Our target is a YgiT-type zinc finger domain-containing protein from Limnochorda pilosa, possibly just one domain of it. The site combines a stretch of β-strand with the face of a helix, and the binder is a 93-residue miniprotein. Every structure and every change in binding here comes from computational prediction, with nothing measured at the bench.

The target sequence: MRCRCGGEQTLIHRDVVRSTTTGEEVRVGHVPHLICTRCGRTVLTPEMDRRVADAVAFAAERGATVLA

The starting binder: GYMKLNNFIVASLPLKDGGWRVLVGFFLEVEDEENPGYTYTKDVGVLVEISSPEEIVRKVLKALREKDPEFYEFLMESEYREEVERVREAGLQ

The two are predicted to dock like this:
């Protein structure tokens, strides 16, 4: 996938921090991001963004969704 | 058959009485046995509670062995084992 600036993207891993609806912080580690080699813009793919959200909800015991 | 670990993530929530609740999600690419050369995505997640970071890998592998023995055996025999050992470094800092 190419960045909006036209640069090539490469994959890196970073931690993200998300808050639950009750204000608790969940740290999600080893999350793949795409980073543009030209401009440095860093994004999560939509698929991984959804997976992060599901993991946060499950860790907080909110989730009816079970990975797998 | 063909199996590949595309990535994994580690979600951790600190617990009020100490320790963490940890979910590890594994995202696999698996060969379709009925259509050689084609693959599909398979997600496997395990949830554990730990008192210290040193427990995470042991508890995750134990839970994985119970939930998905085929992937467990693949992981233990593959180059990915070393990558998973670094799970205790992710999400707990």
């Amino acid at each position: 996938m190419r960045c909006r600036c036209g640069g090539e993207q490469t994959l890196i891993h970073r931690d993200v921090v998300r808050s639950t609806t009750t204000g608790e912080e969940v740290r999600v580690g080893h999350v793949p991001h795409l980073i543009c080699t030209r401009c440095g813009r860093t994004v999560l793919t939509p698929e991984m963004d959804r997976r992060v959200a599901d993991a946060v909800a499950f860790a907080a015991e909110r989730g009816a969704t079970v990975l797998a | 058959g063909y199996m590949k670990l595309n990535n994994f993530i580690v979600a951790s929530l600190p617990l009020k009485d100490g320790g963490w609740r940890v979910l590890v999600g594994f995202f696999l690419e698996v060969e379709d046995e009925e259509n050689p050369g084609y693959t599909y995505t398979k997600d496997v997640g395990v949830l554990v509670e730990i008192s210290s970071p040193e427990e995470i890998v042991r508890k995750v592998l134990k839970a994985l062995r119970e939930k998905d023995p085929e992937f467990y055996e693949f992981l233990m025999e593959s180059e990915y084992r070393e990558e998973v050992e670094r799970v205790r470094e992710a999400g707990l800092q």

At the start, the binder's first strand pairs with the target's strand, making backbone hydrogen bonds to Arg27, Gly29 and His30. Its second strand lies against the target helix, around Arg51, Ala55 and Phe58. We compare each variant with the current lead, initially this starting design.

Assuming the binder acquires Ser12→Pro, the predicted complex is much less stable. Ser12 makes a backbone hydrogen bond with the target's Arg27, whereas proline only grazes the target's Glu25, and the binder sits differently. Proline has no amide hydrogen to donate and fits poorly within a strand, so it probably disrupts the pairing.

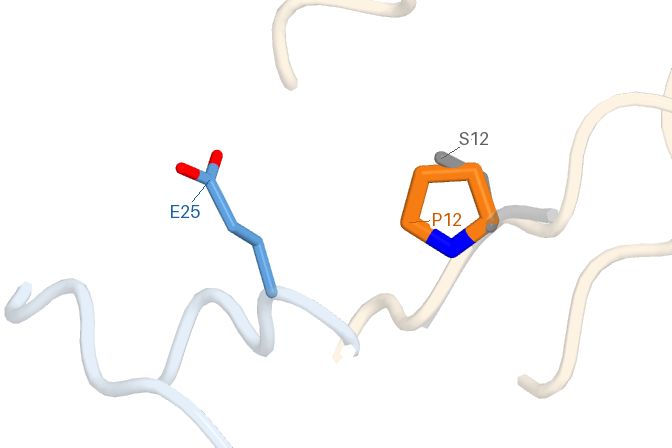
Ser12→Pro near the target's Glu25, with the old binder overlaid on the new pose, the old side chain gray, the new one orange and target residues blue. In every panel, a dashed line is a polar contact in that particular model; the description keeps to bonds found in a majority of the models.

Predicted affinity for the Asn7→Gln + Phe8→Met + Ile9→Thr variant goes down sharply. The original residues rest on the target's Pro32, His30 and a patch of valines, respectively. The variant has no reliable placement, so we cannot read its contacts or single out one replacement.

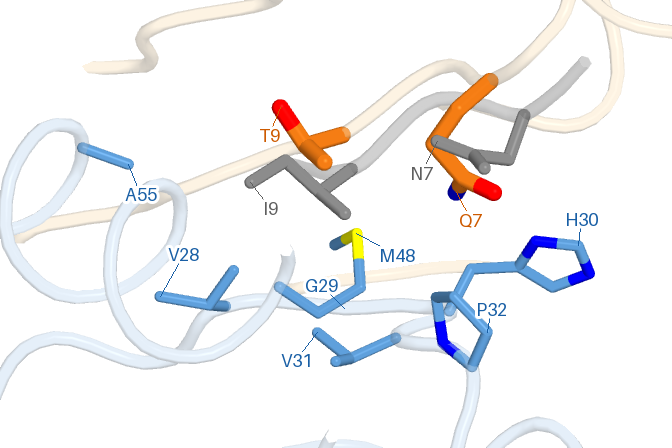
Ile9→Thr and Asn7→Gln, with the target's Val28, His30, Val31 and Pro32.

Glu83→Tyr in the binder is expected to lower affinity greatly. Both side chains, on the binder's third helix, only brush the target's His30. Elsewhere, the binder's Gln93 loses its backbone hydrogen bond to the target's Arg27, but these contacts hardly explain so large a drop.

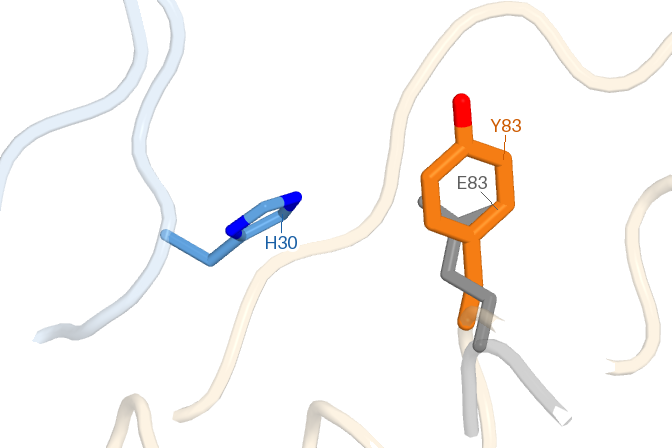
Glu83→Tyr beside the target's His30.

With Leu13→Tyr + Val44→Gln + Glu83→Asn, predicted affinity is much diminished versus the current lead. Leu13 lies against the target's Glu24 and Val26, while the other two make only glancing contact. No dependable complex emerges. Tyrosine may crowd position 13, although this variant cannot establish that.

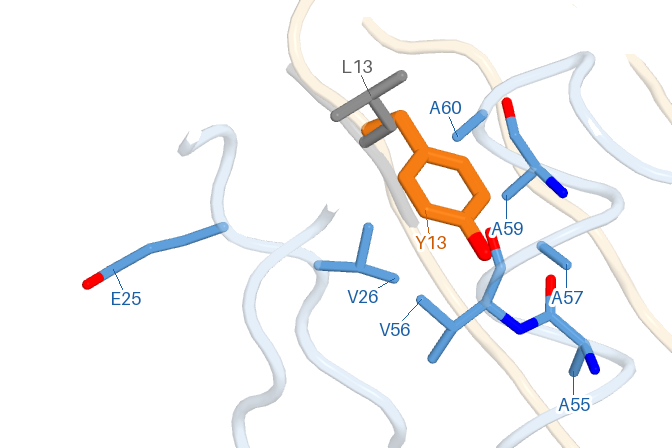
Leu13→Tyr overlaid on the earlier design's pose, with the target's Val26, Val56, Ala59 and Ala60.

In this binder, Leu23→Ala + Gly25→Val + Glu83→Tyr boosts predicted binding, and all three replacements are carried forward in the current lead. Leu23 contacts the target's Ala55 and Phe58, while the smaller alanine meets Phe58 and Ala59. Gly25 grazes the target's Leu67, and valine grazes Ala55 instead. Tyr83 now packs against the target's His30, and the binder's Asn7 gains hydrogen bonds to the target's His13 and His30.

Notice that the tyrosine alone does badly, and that Gln93 loses its bond in both cases. Perhaps redistributing bulk along the second strand lets the binder settle differently, but we cannot divide the credit.

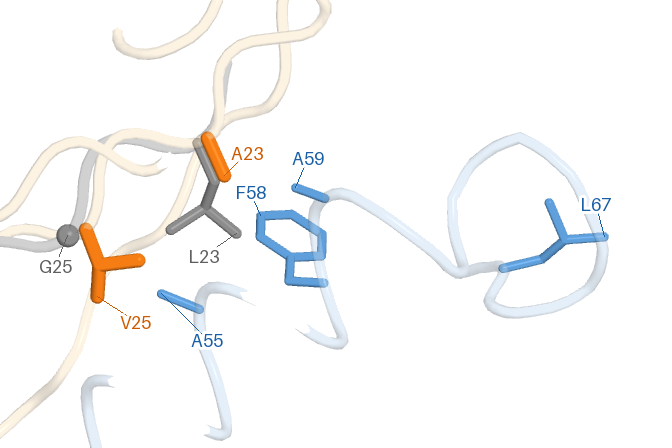
Leu23→Ala and Gly25→Val, with the target's Ala55, Phe58, Ala59 and Leu67.

If the binder takes on Phe8→Asn, the modelled complex is less stable. The backbone hydrogen bond to the target's His30 survives, but the packing against that histidine goes. This suggests that the phenyl ring contributes something a small amide cannot.

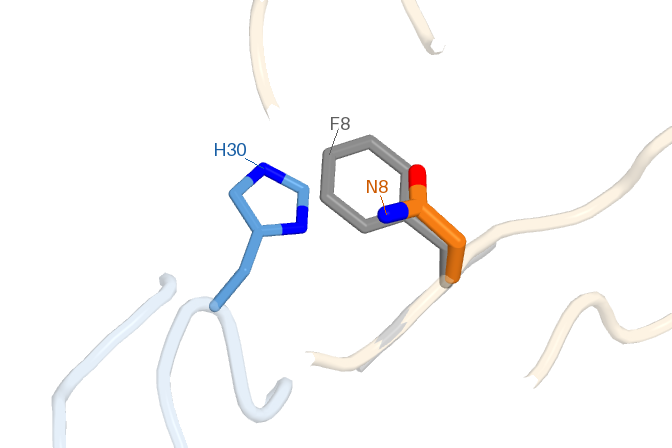
Phe8→Asn beside the target's His30.

Predicted affinity for the Asn7→Asp variant goes up, and it becomes the current lead. Aspartate keeps the hydrogen bonds to the target's His13 and His30, and packs against His13 in place of Pro32. A carboxylate may be the better partner for these histidines, especially if either carries some positive charge. Farther off, the binder's Arg21 gains a hydrogen bond to the backbone of the target's Glu61, while the binder's Leu47 leaves the target's Arg62.

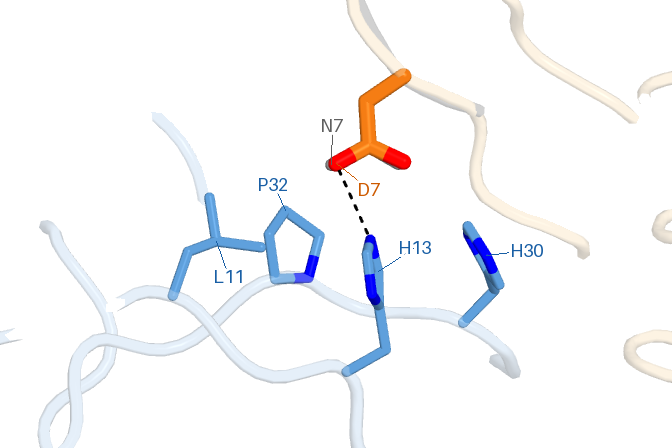
Asn7→Asp among the target's Leu11, His13, His30 and Pro32.

Ser12→Thr + Ala23→Val + Arg86→Lys is expected to leave affinity essentially intact, so the current lead stays. Threonine keeps the backbone bond to the target's Arg27, valine still meets its Phe58 and Ala59, and lysine gives up a marginal touch on its His30. The binder's Ala90 and Gly91 gain backbone bonds to Arg27, while its Ile9 loses the target's Ala55, with no clear net effect.

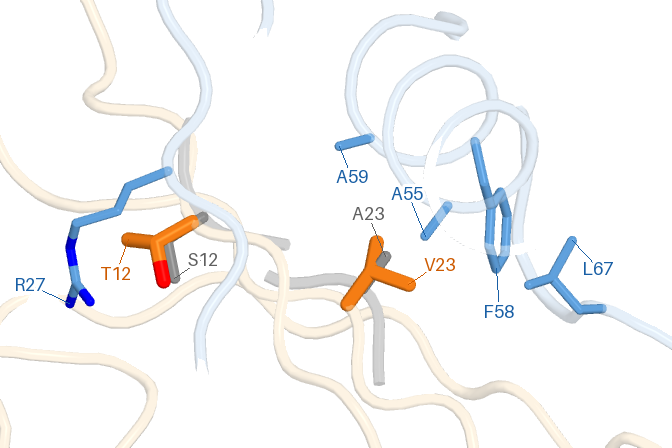
Ala23→Val and Ser12→Thr, with the target's Arg27, Ala55, Phe58 and Ala59.

With Gln93→Glu, predicted affinity is about that of the current lead, which we keep. The binder's terminal glutamine only skims the target's Arg27, and glutamate makes no lasting contact. An opposite charge nearby does not guarantee a salt bridge, perhaps because a chain end moves so freely.

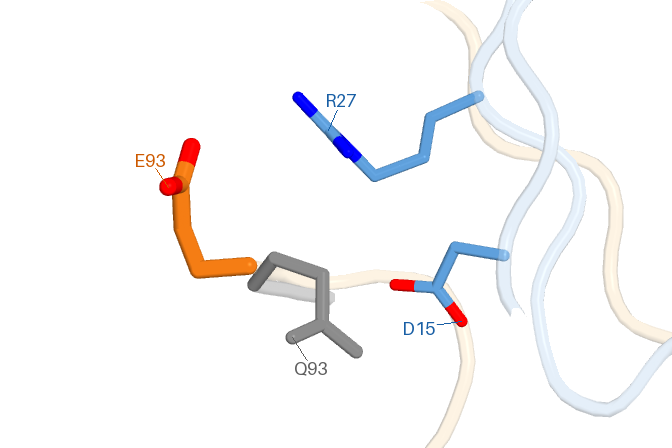
Gln93→Glu, with the target's Asp15 and Arg27.

Ser12→Thr by itself does not appreciably alter predicted binding, and is not adopted. Both residues make the same backbone hydrogen bond with the target's Arg27. Taken with the proline result, this suggests that position 12 mainly supplies a backbone able to pair.

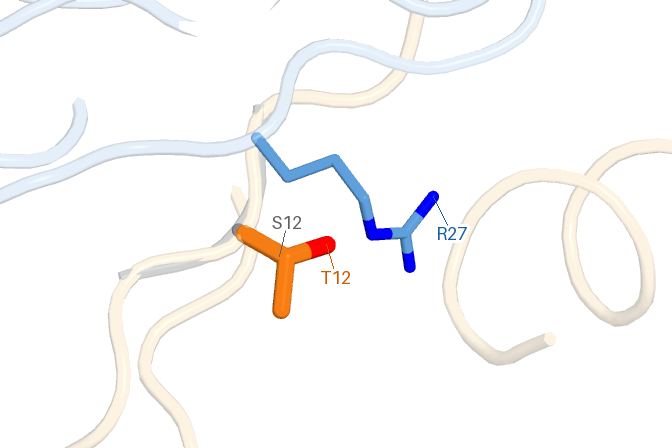
Ser12→Thr beside the target's Arg27.

Assuming the binder acquires Asp7→His + Ala11→Glu + Phe27→Asn, the predicted complex is far less stable. In the current lead, these positions meet the target's histidine pair, its Ala55, and its Met48 and Arg51, respectively. The variant finds no convincing binding mode. Putting a charge against Ala55 or removing the aromatic ring could each be costly, as could losing the aspartate.

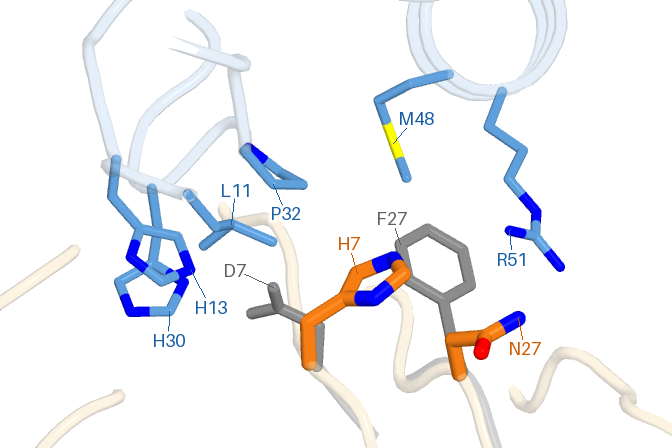
Asp7→His and Phe27→Asn overlaid on the earlier design's pose, with the target's His13, His30, Met48 and Arg51.

Predicted affinity for Phe8→Arg + Leu13→Met + Leu47→Val falls steeply. Arginine keeps the contacts with the target's His30 and adds a hydrogen bond. Methionine keeps the target's Glu24 and Val26 and reaches Ala60, while valine still touches Phe58. However, the binder's Asp7 stops packing against the target's His13, and the binder's Arg21 loses its bond to the target's Glu61. The contacts leave the size of the drop unexplained.

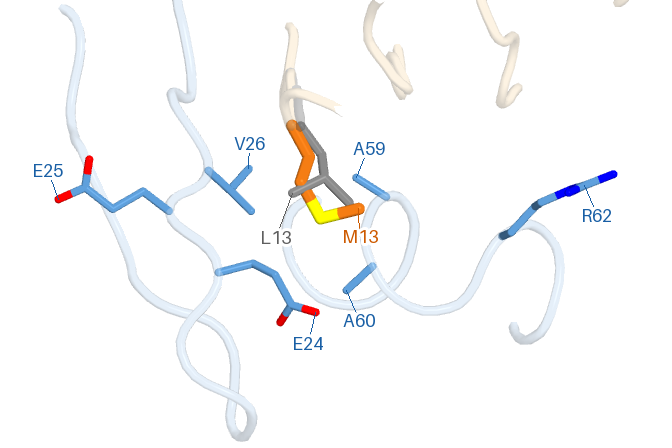
Leu13→Met, with the target's Glu24, Val26, Ala59 and Ala60.

Arg21→Lys in the binder is expected to leave affinity about where it is, and the current lead stands. Arginine rests on the target's Ala59 and bonds to the backbone of Glu61, while lysine bonds to the backbone of Ala59. Either long, positive side chain seems able to find a carbonyl near the end of this helix.

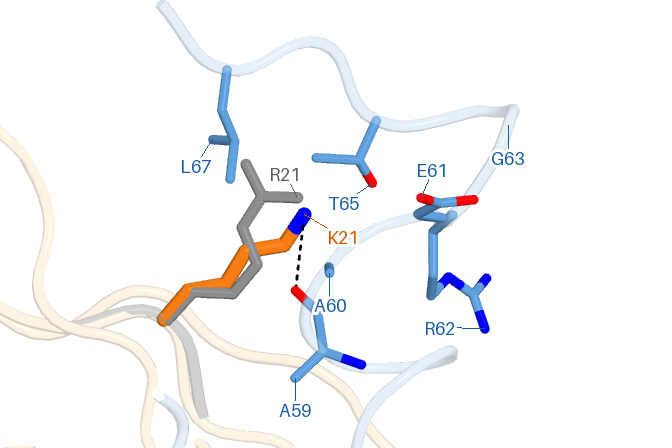
Arg21→Lys, with the target's Ala59, Ala60, Glu61 and Arg62.

With Asp7→Asn + Leu13→Phe + Arg21→Pro, predicted affinity is greatly diminished. Asparagine keeps both histidine bonds but returns to the target's Pro32, undoing a favorable replacement. Phenylalanine adds the target's Thr20, Ala59 and Ala60 to leucine's contacts. Proline loses arginine's hydrogen bond, only brushes the target's Ala59 and Arg62, and may distort the binder's second strand. Whichever is responsible, touching more residues at position 13 does not rescue this combination.

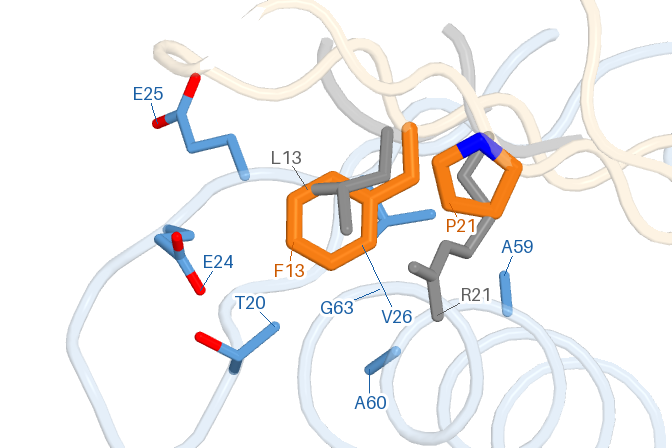
Leu13→Phe and Arg21→Pro, with the target's Thr20, Glu24, Val26, Ala59 and Ala60.

In this binder, Ile9→Thr strongly reduces predicted binding. Isoleucine reaches the target's Val28, Val31, Val52 and Ala55, bridging strand and helix, whereas threonine retains only Val31. It is also β-branched, but smaller and polar, so it probably leaves this hydrophobic pocket poorly filled. That may also contribute to the drop in the earlier triple variant containing it.

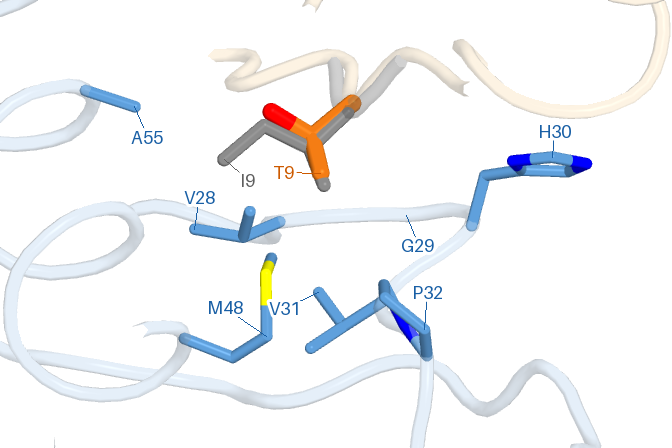
Ile9→Thr, with the target's Val28, Val31, Met48 and Ala55.

Should the binder acquire Arg21→Ile + Phe27→Tyr + Leu47→Phe, the modelled complex is much less stable. Isoleucine trades arginine's contacts for packing against the target's Arg62, which the new phenylalanine also reaches alongside Phe58. Tyrosine keeps the target's Arg51 but loses Met48. The binder's Ile9 shifts from the target's Val52 to Arg51, and the binder's Asp43 loses its salt bridge to that arginine. The fit along the helix seems disturbed, though we cannot say by which replacement.

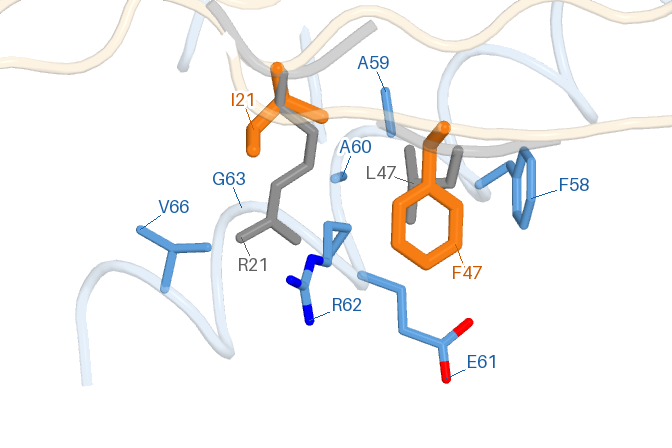
Arg21→Ile and Leu47→Phe, with the target's Phe58, Ala59, Glu61 and Arg62.

Predicted affinity for the Ile9→Tyr + Leu13→Ala + Ala90→Ile variant goes far down. The original residues contact the target's valine pocket, its Glu24 and Val26, and its His30, respectively. The variant cannot be placed with confidence. Tyrosine may overfill the pocket and alanine may leave a gap, but neither idea is tested separately.

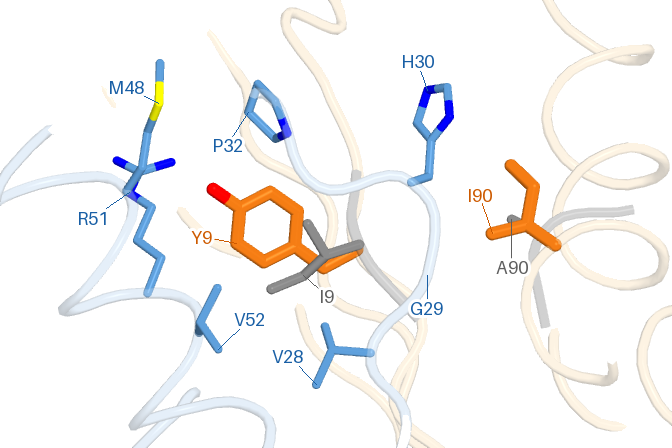
Ile9→Tyr and Ala90→Ile, with the target's Val28, His30, Met48 and Val52.

Val10→Ala + Ala23→Val + Arg86→Thr is expected to leave affinity roughly intact, so we stay with the current lead. Alanine preserves the backbone pairing with the target's Gly29, and threonine drops a faint contact with its His30. Val23 adds the target's Ala55 to Phe58 and Ala59, while the binder's Ile9 loses Ala55 and its Gln93 regains a backbone bond to the target's Arg27. Position 10, like 12, appears to work mainly through its backbone.

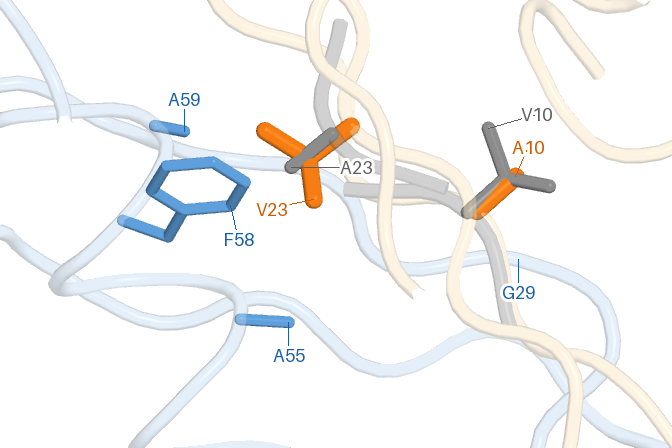
Ala23→Val and Val10→Ala, with the target's Gly29, Ala55, Phe58 and Ala59.

With Leu47→Gln, predicted affinity is about the same, and the current lead is retained. Glutamine keeps leucine's contact with the target's Phe58, adds Ala64, and hydrogen bonds to the backbone of Phe58 and Glu61. Meanwhile, the binder's Arg21 loses its own bond to Glu61, so gains and losses may cancel.

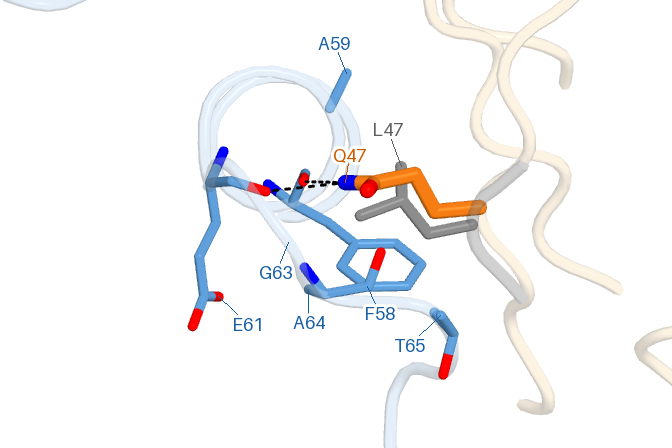
Leu47→Gln, with the target's Phe58, Ala59, Glu61 and Ala64.

The best design overall is therefore the starting binder with Asn7→Asp + Leu23→Ala + Gly25→Val + Glu83→Tyr. It is predicted to bind far better than the start, with a confidently modelled interface.

Its sequence: GYMKLNDFIVASLPLKDGGWRVAVVFFLEVEDEENPGYTYTKDVGVLVEISSPEEIVRKVLKALREKDPEFYEFLMESEYREYVERVREAGLQ

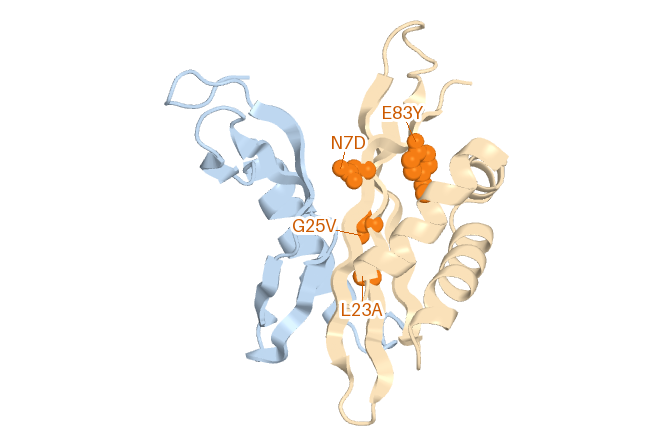
The whole final complex, with the target pale blue, the binder pale orange and the side chains that differ from the start as orange spheres.

So what does this target want? The predictions favor an unbroken first strand, with binder positions 8, 10 and 12 bonding through their backbones to the target's His30, Gly29 and Arg27. Positions 10 and 12 tolerate modest changes, but avoid proline at 12. Among side chains, the clearest preferences are isoleucine over threonine at 9 for the hydrophobic pocket, phenylalanine over asparagine at 8 against the target's His30, and aspartate over asparagine at 7 for the histidine pair.

Along the target helix, the predictions favor alanine or valine at binder position 23, in the company of Val25 and Tyr83, and that tyrosine is disfavored when introduced alone. Arginine or lysine suits position 21, and leucine or glutamine suits 47. It is prudent to keep the binder's Ala11, Leu13 and Phe27, although they are replaced only in combinations, and its Asp43 salt bridge to the target's Arg51, which is never tested directly. Binder positions 86 and 93 appear to matter little. Above all, the predictions favor preserving the strand pairing and the hydrophobic fit beside it over simply adding contacts.